# Side-chain replacements in a minibinder against a Fusarium chromo domain-containing protein

The target is a chromo domain-containing protein from Fusarium.

Target sequence: MAANNQNNQQFEIDCFVCHRVNRRERTVEILVKWADHSEPTWEPEAVLQETADRTLYDYWSDRGGRGRATRLREYHVFRILAKGWNRGQWRFHCQWVGYSTSGDDTTWEPESKVKRIAPAAVAEWDASQAATNRASANQNAPAVNP

Starting binder sequence: MSKEEKEMLAERFINILLGQPMASMAKKIAKFYASGKAEEIAEMVKKKEFKSPLEIARFVRKEVERFLAEN

In silico complex, binder last:
Amino acid sequence: MAANNQNNQQFEIDCFVCHRVNRRERTVEILVKWADHSEPTWEPEAVLQETADRTLYDYWSDRGGRGRATRLREYHVFRILAKGWNRGQWRFHCQWVGYSTSGDDTTWEPESKVKRIAPAAVAEWDASQAATNRASANQNAPAVNP
Amino acid sequence: MSKEEKEMLAERFINILLGQPMASMAKKIAKFYASGKAEEIAEMVKKKEFKSPLEIARFVRKEVERFLAEN
């Protein structure tokens, strides 16, 4: 009877049932079984990585790893974790779709490459840095006589 | 969820959805950001009630896919 909490459970995940691969775009969708027993739906892997990353990583681990389960050899950037000068050029520290933030799963990629393959991730990084720079400037009164 | 949290999630899901296409989509992605569509979606998300971040993601996906199909 108590339907008040039903809204909080409507998009709660019960489990990931199976996956399908779009070979043309090199993307993955996962069939999600919902906790409220509504009809399962296909959801993009990267969205599930944002909202349910542990469930996603466990799903791939249970299937012997994402590479084995999907046979995908090209990867999409999930997000940029950092930017740094390394080996003579600017590089982005990239987390990949389907993979965690651990050092074994992430890579440092040339800035020019990331701008070409993941312009949306670069735009997101640039926006986050502009906000961070404004916040730092507001907190740090410039030393007049350092 | 606050309006600020919903806006951040909308922006995040837009970037996730646009970040997976191959480089051949670069012109459409640039057109998307130049059009003001990201800001429009963020405003819609701030005004709507959502039960979870995933519901936001599904709403955002619909809007992004509509734009890409029309442009």

All structures and binding effects described here are computed predictions, and none has been measured.

Design 1. Arg12Pro, in the binder's first helix, decreases predicted affinity relative to the starting sequence, which is the first template. Binder Arg12 forms salt bridges with target Glu50 and Glu124, and it both rests against target Phe78 and hydrogen-bonds to its backbone. With proline, the binder has no reliable placement on the target, so no new contacts can be described. Proline lacks the charge and tends to disrupt helices, and either could account for the loss. The template is unchanged.

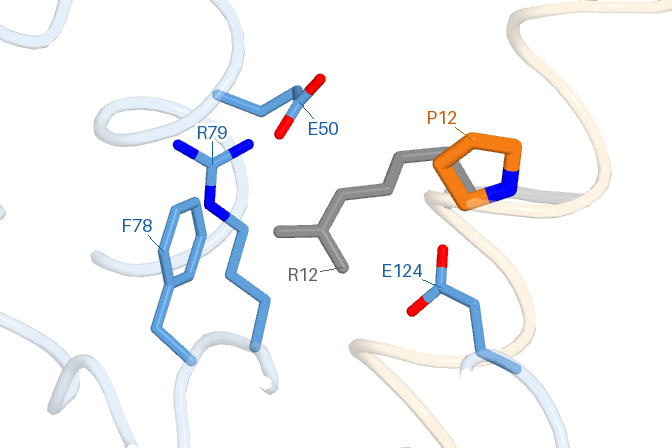
Arg12Pro is overlaid on the template's pose, with the old side chain in gray, the new one in orange, and target Glu50, Phe78, Arg79 and Glu124 in blue. In every panel, a dashed line is a polar contact in that particular model; the text follows the consensus of the predictions, so the two can differ.

Design 2. Pro21Ser and Glu55Leu together are predicted to be damaging. In the template, loop residue Pro21 only grazes target Ile117, while Glu55, in the binder's fourth helix, lies against target Phe11. The variant's position on the target is uncertain. A looser loop or an altered contact with the aromatic ring could be responsible, but the two effects cannot be separated. Neither replacement is kept.

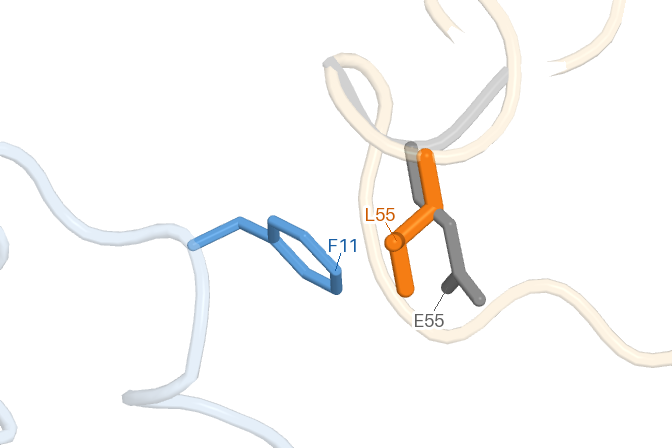
Glu55Leu is shown beside target Phe11, with the variant superimposed on the template's pose.

Design 3. With Leu54Met, in the fourth helix, predicted affinity increases. The binder's leucine contacts target Trp34. Methionine keeps that contact and also reaches target Phe11, Glu43, Val47, Leu48 and Thr51. Both side chains are nonpolar, but methionine is longer, unbranched and more flexible, which probably lets it follow the contours of this largely hydrophobic patch. This design becomes the template.

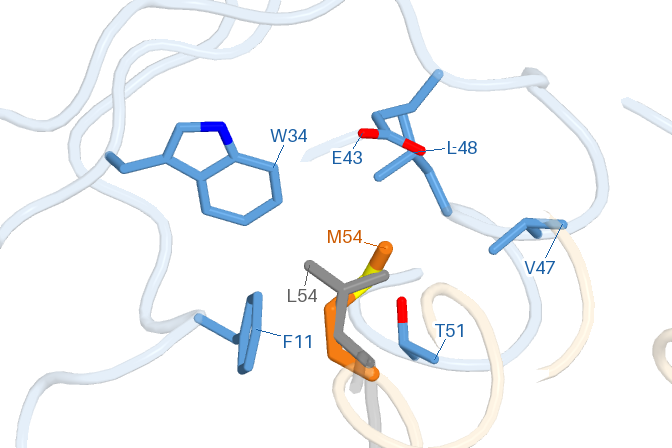
Leu54Met is shown among target Phe11, Trp34, Glu43, Val47, Leu48 and Thr51.

Design 4. Arg12Tyr and Phe13Gln, neighbors in the first helix, sharply decrease predicted affinity. In the template, Arg12 pairs with target Glu50 and Glu124, and binder Phe13 covers target Val47, Glu50 and Thr51. No dependable bound arrangement emerges for the variant. Tyrosine cannot form the salt bridges, and glutamine puts a polar amide where a hydrophobic ring sat, so either or both may contribute. The pair is discarded.

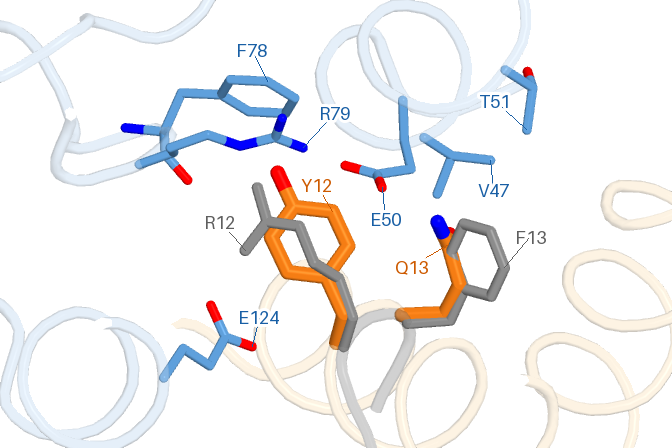
Arg12Tyr and Phe13Gln are overlaid on the template's pose with target Val47, Glu50, Thr51, Phe78, Arg79 and Glu124.

Design 5. Ile16Leu, also in the first helix, is predicted to be advantageous. In the current template, isoleucine touches target Ala46 and Val47. Leucine instead meets target Ala46, Glu50 and Phe78, the same partners that isoleucine has in the starting binder. The two residues are isomers, so the difference lies in shape. Leucine branches farther from the backbone and generally suits helices better, which may help it settle against the target's aromatic ring. Leu16 joins Met54 in the template.

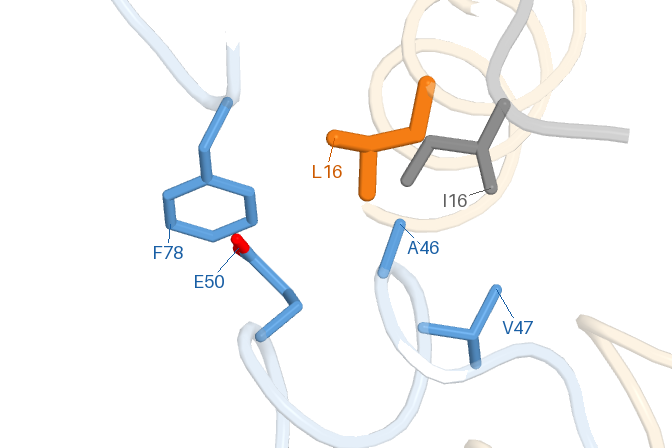
Ile16Leu is shown with target Ala46, Val47, Glu50 and Phe78.

Design 6. Predicted affinity decreases greatly with Leu16Asp. The leucine packs against target Ala46, Glu50 and Phe78, whereas the aspartate variant cannot be positioned with confidence. Aspartate offers little nonpolar surface and would bring a negative charge close to target Glu50, so lost packing and charge repulsion are both plausible causes. The template keeps Leu16.

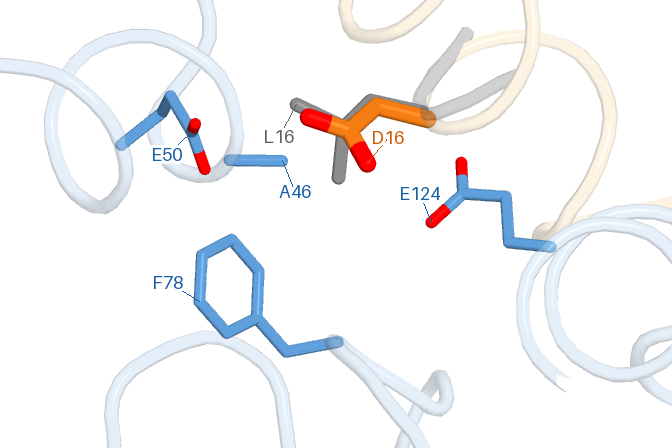
Leu16Asp is superimposed on the template's pose near target Ala46, Glu50, Phe78 and Glu124.

Design 7. Gln20Lys and Pro53Lys together increase predicted affinity. In the loop after the binder's first helix, Lys20 contacts target Thr27 and His76, just as glutamine does. In the fourth helix, Pro53 brushes target Thr51, and Lys53 makes only glancing contact with target Glu50 and Thr51. These contacts do not explain the gain. Added positive charge may suit the acidic target residues nearby, or the helix may benefit from losing a proline, but neither replacement can be credited alone. Both enter the template.

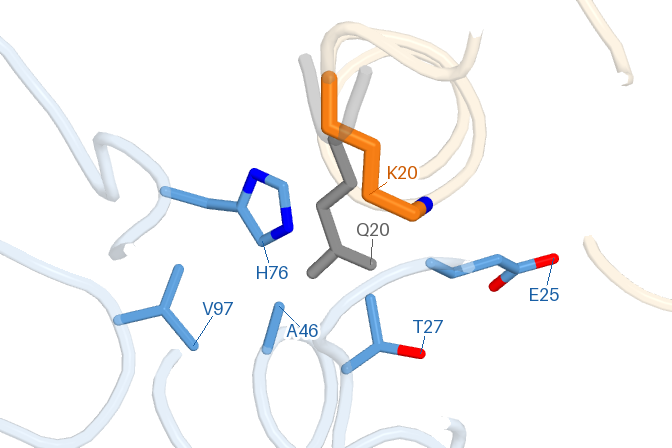
Gln20Lys is shown with target Glu25, Thr27, Ala46, His76 and Val97.

Design 8. Glu55Ser is predicted to be severely damaging. Binder Glu55 leans on target Phe11, and with serine there the complex has no well-defined arrangement. A charged residue can still supply packing through its carbon atoms, and serine may be too short for that, as well as less favorable in a helix. Leucine at this position is also part of a setback in design 2, so glutamate's particular reach or charge may matter. Glu55 stays.

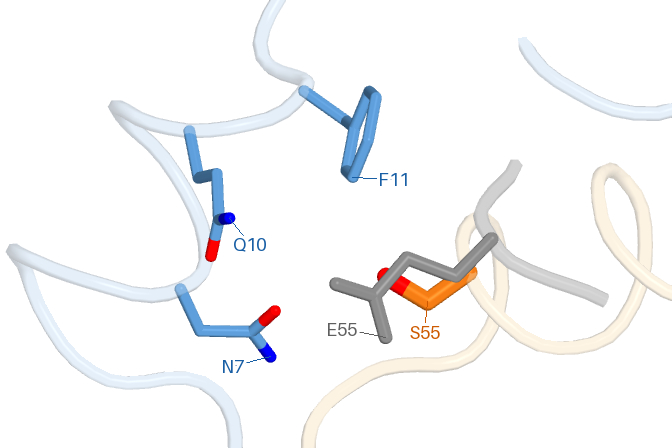
Glu55Ser is overlaid on the template's pose beside target Asn7, Gln10 and Phe11.

Design 9. Combining Leu17Tyr with Tyr33Phe decreases predicted affinity by a wide margin. Leu17, in the binder's first helix, lightly touches target Pro44 and Val47. Tyrosine packs against both and against target Glu43, to which it also hydrogen-bonds. Binder position 33, in the second helix, has no consistent target contact with either side chain. The binder shifts, gaining contacts that include a salt bridge from its Lys20 to target Glu29. Meanwhile, its Arg12 stops packing against target Glu50, and its Asn15 loses contact with target Ala120 and a hydrogen bond to target Glu124. These losses may outweigh the gains, and neither replacement is carried forward.

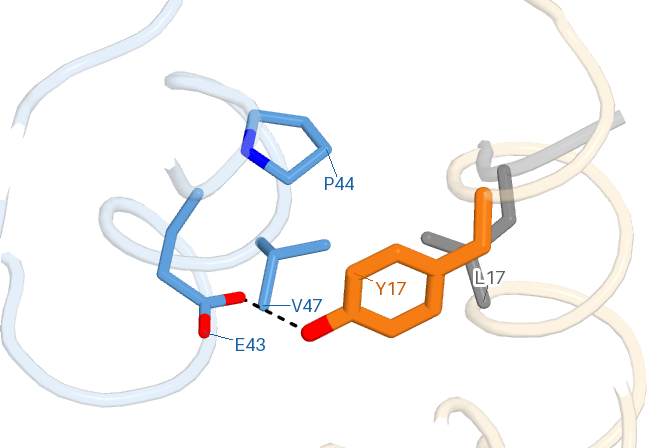
Leu17Tyr is shown with target Glu43, Pro44 and Val47, with the template binder laid onto the new pose.

Design 10. Lys48Arg and Ser52Asn, in the loop before the fourth helix, are predicted to be advantageous as a pair. Neither residue at binder position 48 holds a steady contact with the target. Binder Ser52 only skims target Phe11, whereas Asn52 hydrogen-bonds to the backbone of target Gln10 and Phe11. Elsewhere, binder Lys20 gains packing and a salt bridge with target Glu25. Asparagine's longer reach and amide group offer a plausible explanation, although its effect is not isolated from that of Arg48. The template takes both replacements.

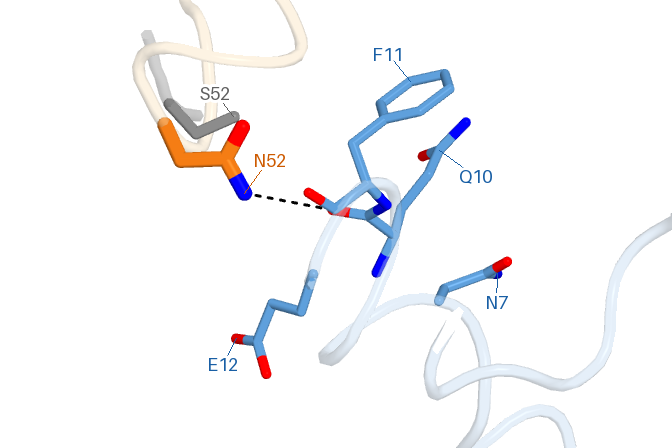
Ser52Asn is shown alongside target Asn7, Gln10, Phe11 and Glu12.

Design 11. Lys20Ser decreases predicted affinity. The binder's lysine lies along target Glu25 and Thr27 and forms a salt bridge with the glutamate, while serine touches target His76 instead. Binder Asn52 also loses its hydrogen bond to the backbone of target Phe11. This single replacement suggests that length and positive charge are useful at position 20, and the template retains lysine.

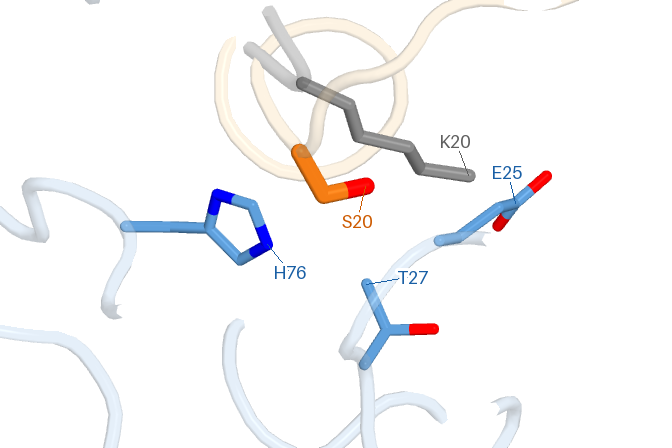
Lys20Ser is shown with target Glu25, Thr27 and His76.

Design 12. Leu17Met is predicted to be highly damaging. In the current template, Leu17 sits firmly against target Pro44 and Val47, but methionine makes only marginal contact with them. Binder Leu16 loses its packing against target Glu50, and a new hydrogen bond from binder Asn52 to target Glu12 apparently does not compensate. The same exchange helps at position 54, so its value depends on the surroundings, and here leucine's compact, branched shape seems to fit better. Leu17 is kept.

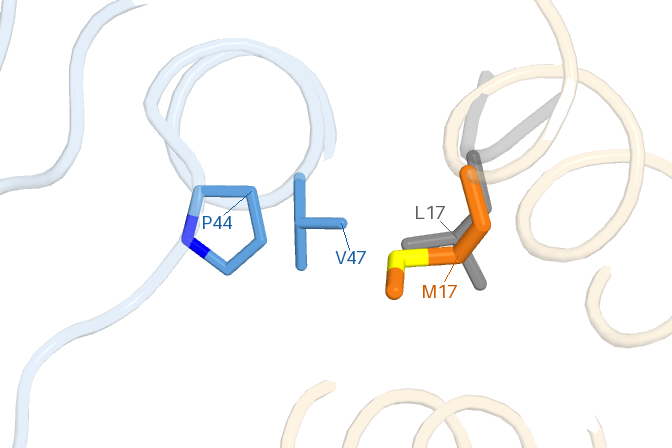
Leu17Met is shown next to target Pro44 and Val47.

Design 13. With Leu17Tyr alone, predicted affinity decreases steeply. Tyrosine preserves leucine's contacts with target Pro44 and Val47 and adds a hydrogen bond to target Glu43. Other contacts appear too, including binder Leu9 with target Glu50 and binder Leu16 with target Val47. However, binder Arg12 no longer packs against target Glu50 or Phe78. Making room for the ring probably disturbs the first helix's fit, which shows why a new hydrogen bond must be weighed against the whole interface. The template stands.

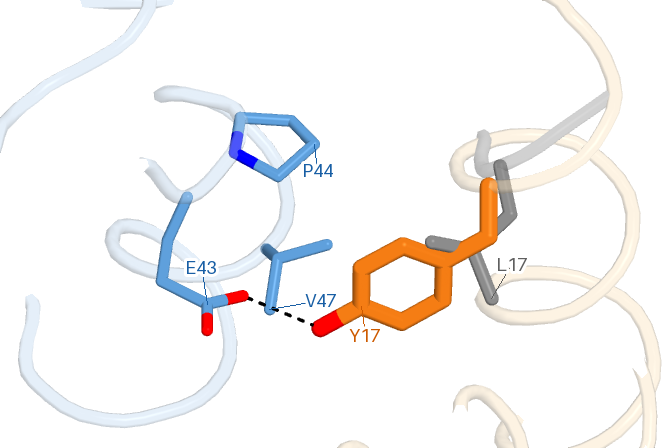
Leu17Tyr appears with target Glu43, Pro44 and Val47, with the template binder superimposed on the new pose.

Design 14. Leu17Tyr paired with Met25Asn is predicted to be damaging. Tyrosine again adds a hydrogen bond to target Glu43 while covering target Pro44 and Val47. The binder moves, and it loses the packing of its Arg12 on target Glu50 and of its Asn15 on target Ala120. The penalty is smaller than for tyrosine alone, but the contacts do not show why, since binder position 25, in the second helix, has no lasting target contact before or after. Both replacements are dropped.

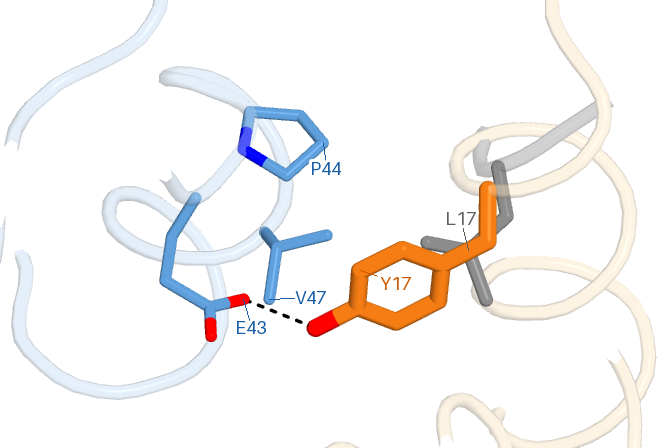
Target Glu43, Pro44 and Val47 are drawn around Leu17Tyr, with the template binder overlaid on the new pose.

Design 15. Leu17Trp with Pro21Arg brings a large decrease in predicted affinity. The template's Leu17 contacts target Pro44 and Val47, and its Pro21 now rests on target His76. The variant yields no trustworthy bound structure. Tryptophan may be too bulky, in line with the tyrosine results, but removing proline could also loosen the binder's loop. Neither is adopted.

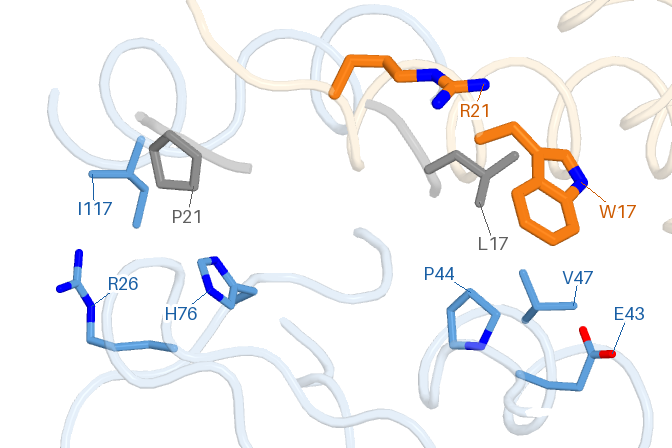
Leu17Trp and Pro21Arg are shown with target Arg26, Glu43, Pro44, Val47, His76 and Ile117.

Design 16. Glu11Arg and Ala57Val together are predicted to be strongly damaging. Glu11, in the binder's first helix, just reaches target Glu124, and arginine finds no steady partner despite its opposite charge. In the fourth helix, valine turns Ala57's faint contact with target Val47 into real packing, but binder Met54 loses contact with target Leu48. Valine may crowd the methionine or suit the helix poorly, although the arginine could also contribute. The template remains as it is.

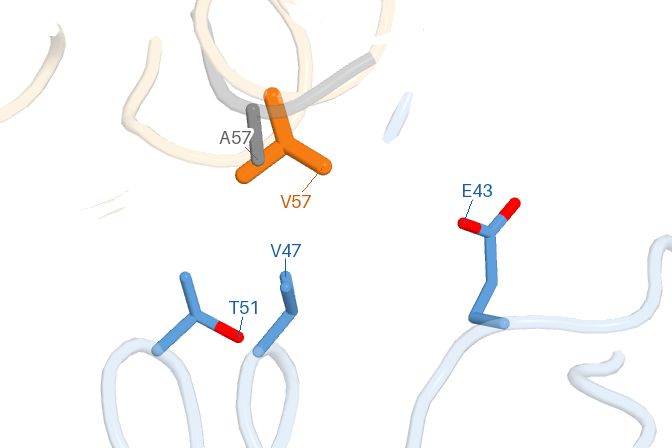
Ala57Val is shown with target Glu43, Val47 and Thr51.

The best binder overall is design 10, which carries Ile16Leu, Gln20Lys, Lys48Arg, Ser52Asn, Pro53Lys and Leu54Met. Its predicted affinity is far higher than that of the starting binder, and its interface is modelled with confidence.

Final binder sequence: MSKEEKEMLAERFINLLLGKPMASMAKKIAKFYASGKAEEIAEMVKKREFKNKMEIARFVRKEVERFLAEN

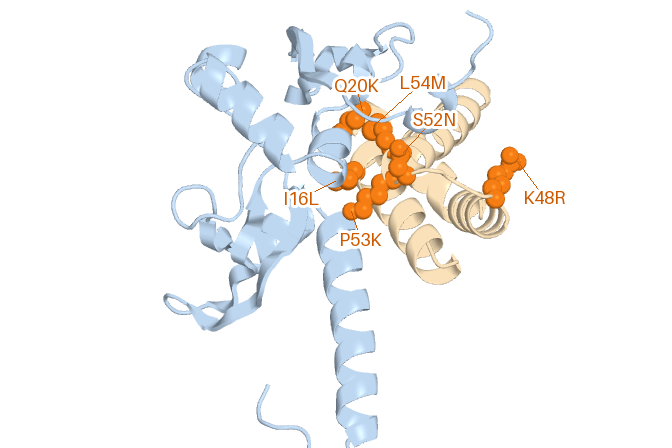
The whole final complex is shown with the target in pale blue, the binder in pale orange, and the side chains that differ from the start as orange spheres.

Against this target, the predictions favor a nonpolar center with closely matched shapes. In the binder's first helix, Phe13, Leu16 and Leu17 cover the target surface around Pro44, Ala46, Val47, Thr51 and Phe78, with leucine preferred among the residues tried at positions 16 and 17. From the fourth helix, a flexible methionine at 54 spans the patch that includes target Phe11, Trp34 and Leu48.

Around that center, the predictions favor long, positive side chains facing target glutamates: binder Arg12 with Glu50 and Glu124, and binder Lys20 with Glu25. Binder Arg58 pairs with target Glu43, and binder Arg61 with target Glu29 and Glu43, though neither arginine is tested by replacement. Near target Gln10 and Phe11, the favored binder keeps Glu55 for packing and uses Asn52 for hydrogen bonds to the backbone. The separate contributions of its Asn52, Arg48 and Lys53 remain unknown, because each arrives as part of a pair.

The predictions disfavor proline at binder position 12, aspartate at 16, methionine or an aromatic ring at 17, and serine at 20 or 55. They also argue against enlarging a side chain for a new local contact when that costs the existing packing of binder Arg12 or Met54.